# Nanobody mutations against YdaC

The target is the putative methyltransferase YdaC from Ktedonobacteraceae.

Target sequence: MINDNLFAHPRGILGRLGGQIMARSNRPLYEWTFSLLPIRSGESVLEVGFGAGEAIHMLTHRTQADQVVGIDASTQMLRLAKRRNATALLSGRAQLHQGYAEKLPFPENTFHVAFAINSVQIWADRKAAILELWRVLRPEGILALTFQPRHIKSELDFKAISDQLVFDLTQTGFSDVNLQIKPHKAANILCALGHK

Starting nanobody, numbered sequentially: QVQLQESGGGLVQAGGSLRLSCAASGTTISALEVGWYRQAPGKERELVASITGSGITNYADSVKGRFTISRDNAKNTVYLQMNSLKPEDTAVYYCAVNLVITRMRVDDIDYWGQGTQVTVSS

The predicted pose of the binder on its target:
Amino acid sequence: MINDNLFAHPRGILGRLGGQIMARSNRPLYEWTFSLLPIRSGESVLEVGFGAGEAIHMLTHRTQADQVVGIDASTQMLRLAKRRNATALLSGRAQLHQGYAEKLPFPENTFHVAFAINSVQIWADRKAAILELWRVLRPEGILALTFQPRHIKSELDFKAISDQLVFDLTQTGFSDVNLQIKPHKAANILCALGHK
Amino acid sequence: QVQLQESGGGLVQAGGSLRLSCAASGTTISALEVGWYRQAPGKERELVASITGSGITNYADSVKGRFTISRDNAKNTVYLQMNSLKPEDTAVYYCAVNLVITRMRVDDIDYWGQGTQVTVSS
């Protein structure tokens, strides 16, 4: 287990500045993540850490996914996401849960696609969360973990973070694990992909 | 426009049974968290039982083994089967729906029914 401390930053700093930035500037991260994922008609999709529900809203309006499910620990975010996604929630097209990545309230082999955007750094137990994501994915299901580590300035530290995510996915049992990197002036963006 | 209509309340002798129904319109309850609450005179409204879209149930300790929550998706209806009723079960019973799954906290409930009276005599 190498470089776990590089993920651990106080939620207070990220919550104050990152919360406003995440609400307004995360759309490019969602667009890029979706470009890497095969979301097909009739499929079920899970987002861990849905925040204000922007990605849930995009999925219900832009894809033919049959079920769009989200889980977030923050009851305040849940309230915002509820208002944004009310139509999809009323129809049953979307479901939103309060909960934690380390103990997902879903049966095994449920989702075709799972993803998390700028959430991996706040999980209390990253290995447990990734194991839960593996459990709830169907065989042949795909996981995407997208992260823009704005607090990291060196190329060596960025590589350490990305290598650690690839290692964690591989050790959990994901196959075809690979890393996608999108350059960005403020901080590069990584996406670790794995198949069940 | 979500509407919840309870039925099945009434007067029953201690040890008896009642079945409450909550018929919903304006939403598809099979994907939502649905619960039954009760409020006795002078007391706060309390959760009795809940059921999630995946069928996970939760019960208050005071009713475990006596009450059963269930759902009929074709009728968009949730039921509460109440057996071995006690005078302490006397209350107005409310159907409740939350658009998000948060363990049915009272402050987070989005829609309430009008309530149905259950009276258990000794």

All structures and binding effects here are computed, not measured.

## Round 1: threonine 102 to leucine, aspartate 110 to glutamine

What does a greasier, less acidic CDR3 do?

Result: The pair is predicted to weaken binding, so the starting design remains the baseline. Thr102 only grazes the target, but Asp110 forms a salt bridge with target Lys82 that neutral glutamine cannot make. That loss may matter, though the variant has no reliable pose.

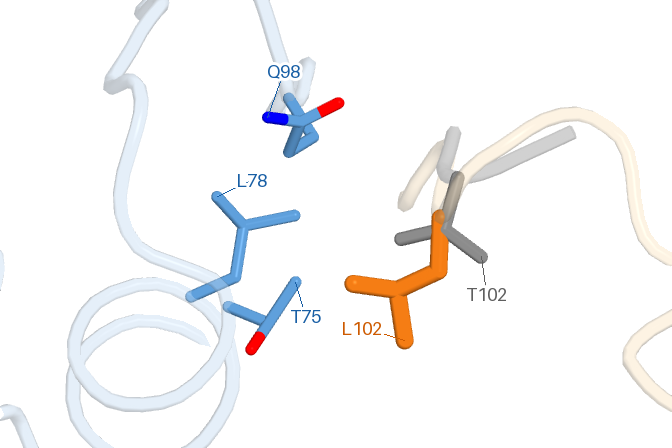
Threonine 102 to leucine near target Thr75, Leu78 and Gln98 (old side chain gray, new orange, target blue). The close-ups each come from a single predicted structure, whose polar contacts are dashed; the text counts only contacts that most of the models share.

## Round 2: asparagine 98 to histidine, threonine 102 to serine

How do two polar CDR3 swaps fare?

Result: They are predicted to be tolerated without benefit and are dropped. His98, like asparagine, skims target Lys82. Ser102 packs against target Gln98, but this and new contacts elsewhere bring no gain.

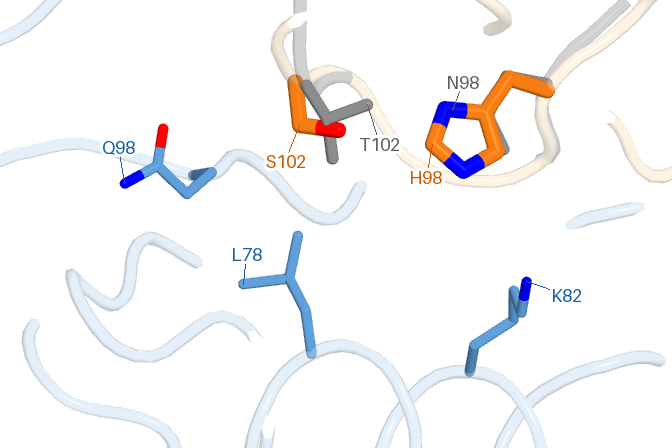
Asparagine 98 to histidine and threonine 102 to serine, with target Leu78, Lys82 and Gln98.

## Round 3: alanine 31 to threonine, arginine 103 to proline

What follows from branching in CDR1 and stiffening CDR3?

Result: The variant ranks better and becomes the baseline. Thr31 rests on target Gly92, which alanine only brushes. Pro103 grazes target Gln98, whereas arginine has no stable contact. Closer packing or a stiffer loop could be responsible.

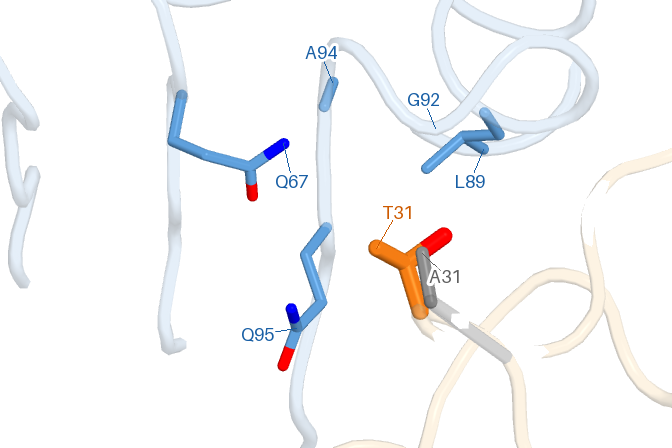
Alanine 31 to threonine, with target Gln67, Leu89, Gly92, Ala94 and Gln95.

## Round 4: glycine 26 to aspartate, threonine 31 to tyrosine

How does CDR1 take a charge and a ring?

Result: These mutations are predicted to diminish binding sharply and are discarded. Tyr31 adds target Ser91 to its Gly92 contact, but Asp26 loses glycine's light touch on target Leu90. The nanobody's Thr28 also loses its backbone hydrogen bond to Leu90, suggesting a displaced loop.

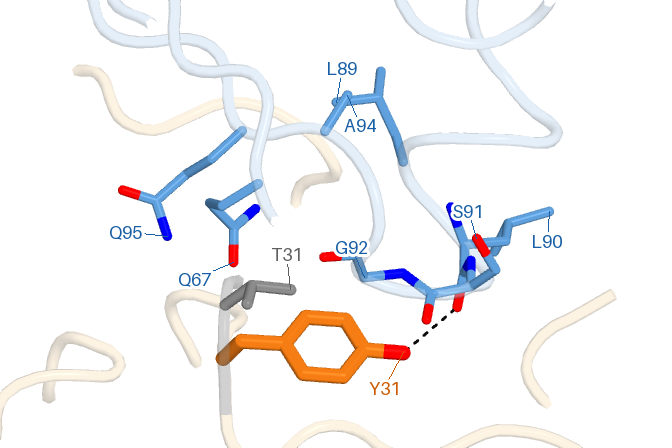
Threonine 31 to tyrosine, with target Gln67, Leu89 through Gly92, Ala94 and Gln95.

## Round 5: leucine 32 to tyrosine

What about an aromatic residue at this CDR1 position?

Result: It ranks far worse, and leucine stays. Leu32 hardly touches target Leu89, and no dependable pose emerges with tyrosine, so contacts leave the drop unexplained.

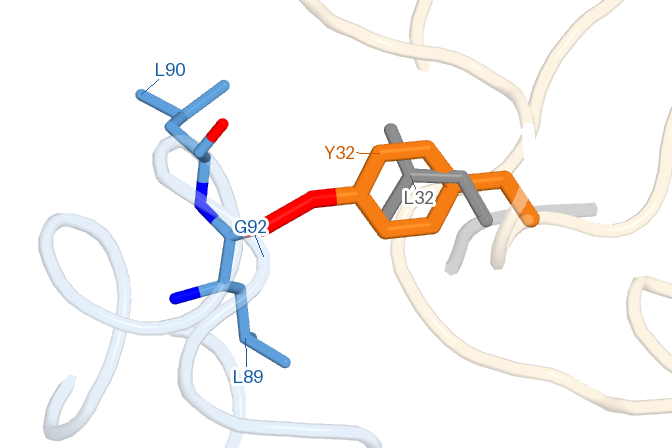
Leucine 32 to tyrosine, with target Leu89, Leu90 and Gly92.

## Round 6: threonine 27 to alanine, aspartate 110 to tryptophan

What happens when CDR1 and CDR3 each trade away a polar group?

Result: The combination is predicted to be severely damaging and is rejected. In the baseline, Thr27 hydrogen-bonds to the backbone of target Leu90, and Asp110 pairs with target Lys82. The replacements lack the hydroxyl and the charge. Either loss could matter, and the new pose is uncertain.

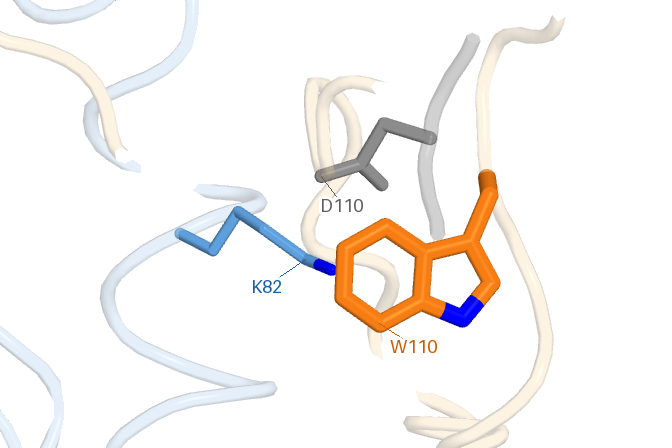
Aspartate 110 to tryptophan beside target Lys82, with the variant overlaid on the baseline's pose.

## Round 7: serine 54 to phenylalanine, aspartate 108 to glutamate

How do a CDR2 ring and a longer CDR3 acid compare?

Result: Together they are predicted to strengthen binding, and both are kept. Ser54 merely brushes target Pro105, while Phe54 lies against target Gln95, His97, Phe106, Pro107 and Thr110. Glu108 preserves aspartate's salt bridge to target Arg79. Covering that partly hydrophobic patch is the likelier cause, although CDR1 and CDR3 also gain contacts.

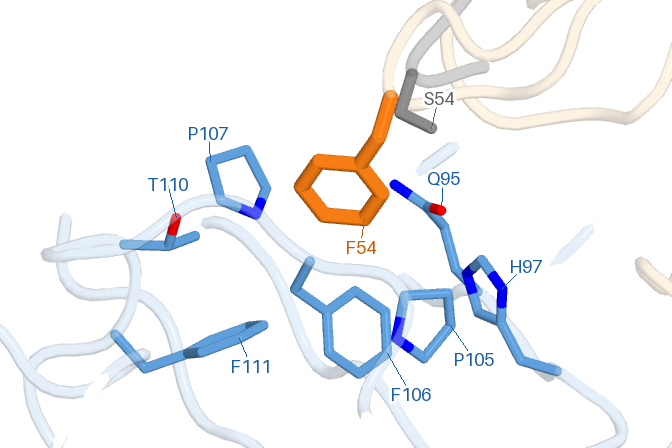
Serine 54 to phenylalanine, with target Gln95, His97, Pro105 through Pro107, Thr110 and Phe111.

## Round 8: glycine 53 to lysine, threonine 102 to asparagine

What do a charge in CDR2 and an amide in CDR3 bring?

Result: The variant ranks much worse and is set aside. In the baseline, Gly53 skims target Gln95 and Thr102 packs against target Leu78. Lysine might crowd CDR2, or asparagine might suit leucine poorly, but no trustworthy pose is available to decide.

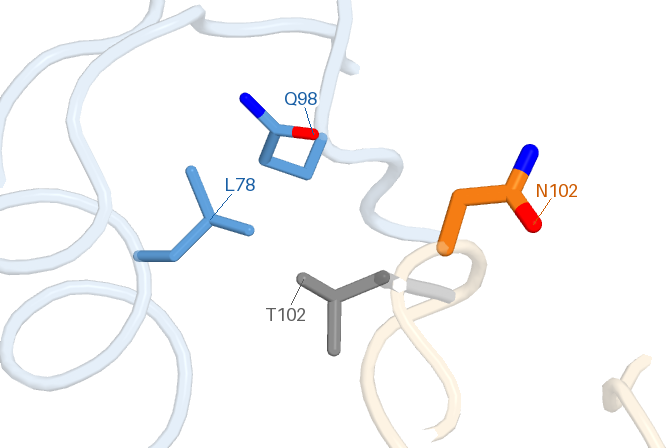
Threonine 102 to asparagine, with target Leu78 and Gln98.

## Round 9: threonine 28 to valine, serine 30 to glycine

How does CDR1 respond to shedding two hydroxyls?

Result: The pair is predicted to boost binding and joins the baseline. Val28 keeps the backbone hydrogen bond to target Leu90 and trades threonine's bond to target Ser91 for packing on Ser91 and Gly92. Neither residue at 30 makes steady contact, though glycine could contribute through loop shape.

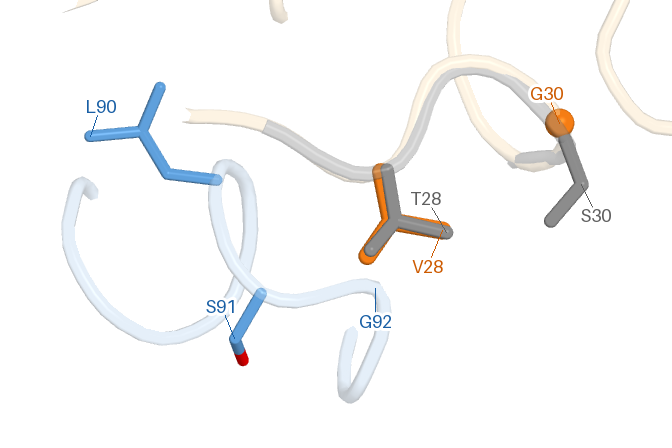
Threonine 28 to valine and serine 30 to glycine, with target Leu90, Ser91 and Gly92.

## Round 10: threonine 31 to glycine

What if this CDR1 side chain goes altogether?

Result: Its removal is predicted to weaken binding greatly, so threonine stays. Thr31 packs against target Gly92 and Gln95, while glycine only grazes Gln95. Lost packing, perhaps with a looser loop, is a plausible cause.

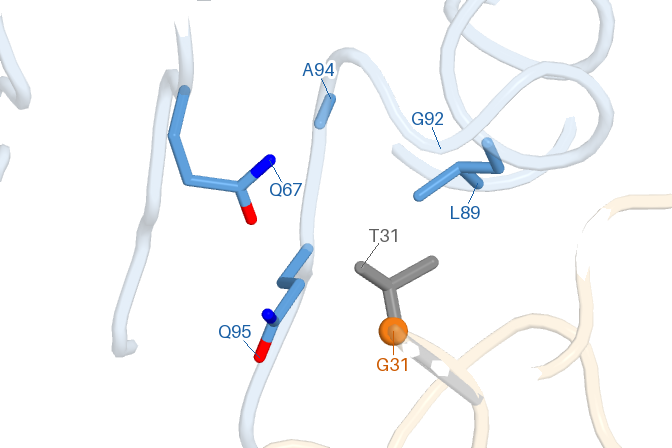
Threonine 31 to glycine, with target Gln67, Leu89, Gly92, Ala94 and Gln95.

## Round 11: valine 28 to threonine, phenylalanine 54 to serine

What comes of restoring two starting residues?

Result: The design ranks far worse, and the baseline stands. Thr28 regains its hydrogen bond to target Ser91 in place of valine's packing. Ser54 barely reaches target Pro105, vacating phenylalanine's broad patch, which now includes target Val69 and Phe111. That looks like the larger loss, though neither mutation is tested alone.

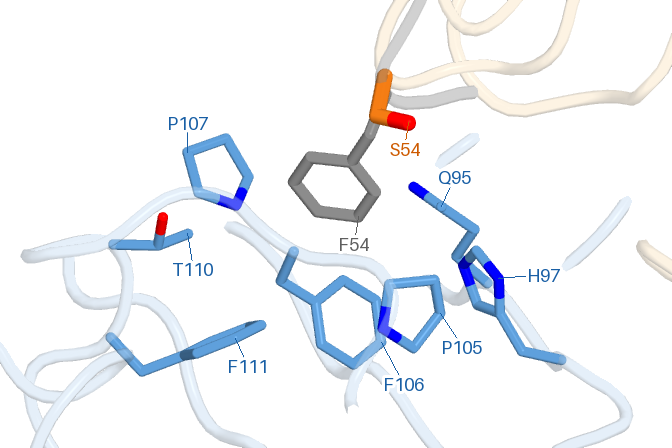
Phenylalanine 54 to serine, with target Gln95, His97, Pro105 through Pro107, Thr110 and Phe111.

## Round 12: phenylalanine 54 to proline, leucine 99 to tryptophan

How do proline in CDR2 and tryptophan in CDR3 fare?

Result: They are predicted to be highly damaging and are not kept. Proline may distort CDR2 or leave Phe54's patch bare. Tryptophan may be too big where Leu99 meets target Lys82, Leu89 and Leu90. Without a reliable pose, both ideas are tentative.

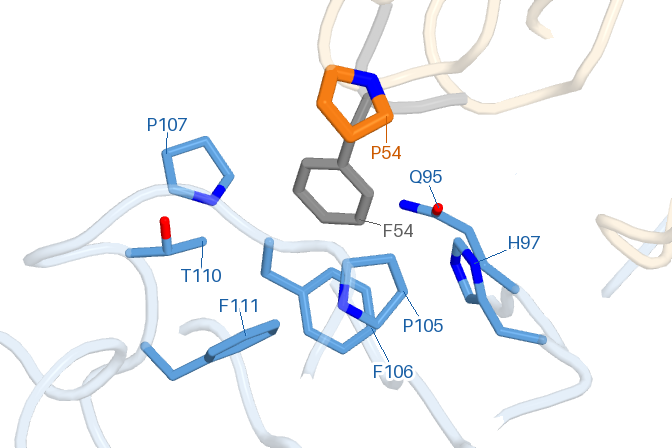
Phenylalanine 54 to proline, with target Gln95, His97, Pro105 through Pro107, Thr110 and Phe111.

## Round 13: glycine 26 to tryptophan

What does bulk at the start of CDR1 do?

Result: It is predicted to diminish binding, so glycine remains. Gly26 brushes target Leu90, but tryptophan, like aspartate earlier, finds no steady partner. The nanobody's Thr102 gains contact with target Gln98 without compensating. CDR1 may need glycine's flexibility here.

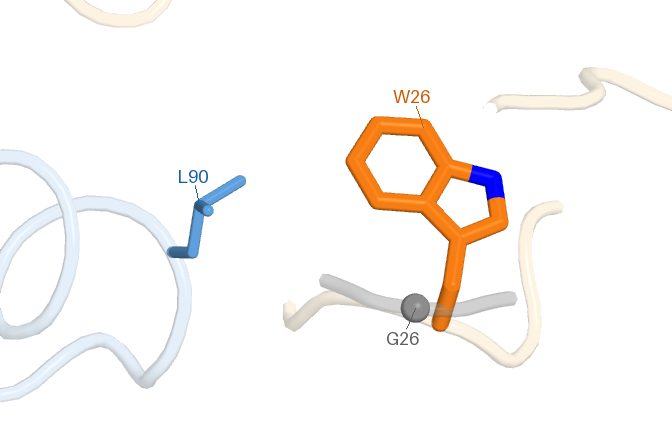
Glycine 26 to tryptophan, with target Leu90.

## Round 14: phenylalanine 54 to isoleucine

How does an aliphatic side chain compare at this CDR2 position?

Result: Isoleucine is predicted to be tolerated, ranking about level, and Phe54 is retained. Ile54 covers less of the target, just His97 and Pro105. Meanwhile the nanobody's Thr31 swaps packing on target Gln95 for a backbone hydrogen bond, and its Ile101 now packs there. These shifts may compensate, so a ring seems optional.

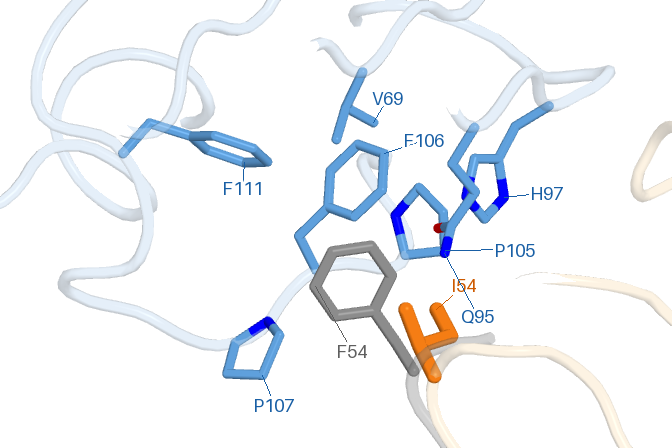
Phenylalanine 54 to isoleucine, with target Val69, Gln95, His97, Pro105 through Pro107 and Phe111.

## Round 15: glutamate 33 to glutamine

What does neutralizing this CDR1 acid do?

Result: The mutation is predicted to be advantageous and is adopted. Neither residue touches the target steadily, so contacts do not explain the gain.

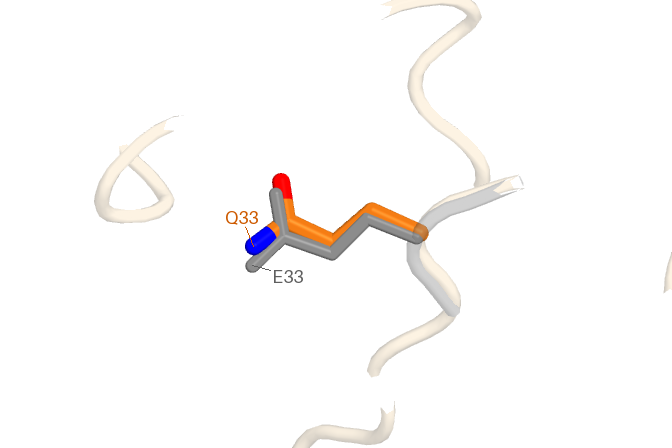
Glutamate 33 to glutamine, with no target residue near enough to draw.

## The final design

The best design combines rounds 3, 7, 9 and 15. It ranks far better than the start, with a confidently predicted interface.

Final nanobody: QVQLQESGGGLVQAGGSLRLSCAASGTVIGTLQVGWYRQAPGKERELVASITGFGITNYADSVKGRFTISRDNAKNTVYLQMNSLKPEDTAVYYCAVNLVITPMRVDEIDYWGQGTQVTVSS

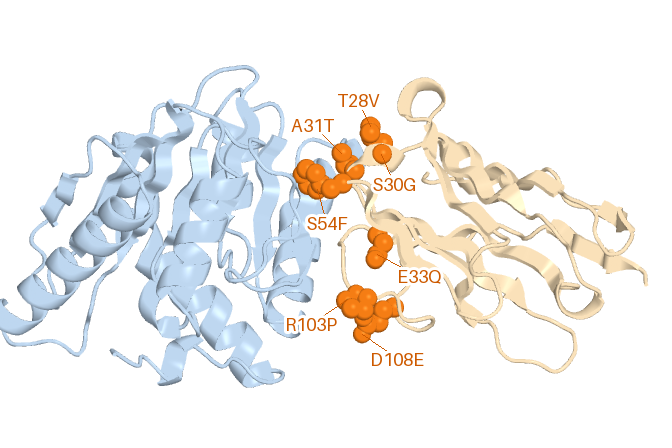
The final complex, target pale blue and nanobody pale orange, with mutated side chains as orange spheres.

## What does this target want from a binder?

The predictions favor compact CDR1 residues along target Leu90 to Gly92: Thr27 and the backbone of Val28 for hydrogen bonds, with Val28 and Thr31 for packing. In CDR2, they favor a sizable hydrophobic residue at 54, phenylalanine or isoleucine, near target His97.

In CDR3, aliphatic Leu99 and Val100 cover target Leu78, Lys82, Leu89, Leu90 and Leu96, and Tyr111 also rests on Leu90. The nanobody's Ile101 pairs its backbone with target Leu96 and Gln98, while acids at 108 and 110 meet target Arg79 and Lys82. Away from direct contact, glutamine is preferred to glutamate at 33.

The predictions argue against tryptophan at 26, glycine at 31 and tyrosine at 32. Paired mutations also suggest avoiding bulk at 31, 53 and 99, serine or proline at 54, and loss of the hydroxyl at 27 or the charge at 110.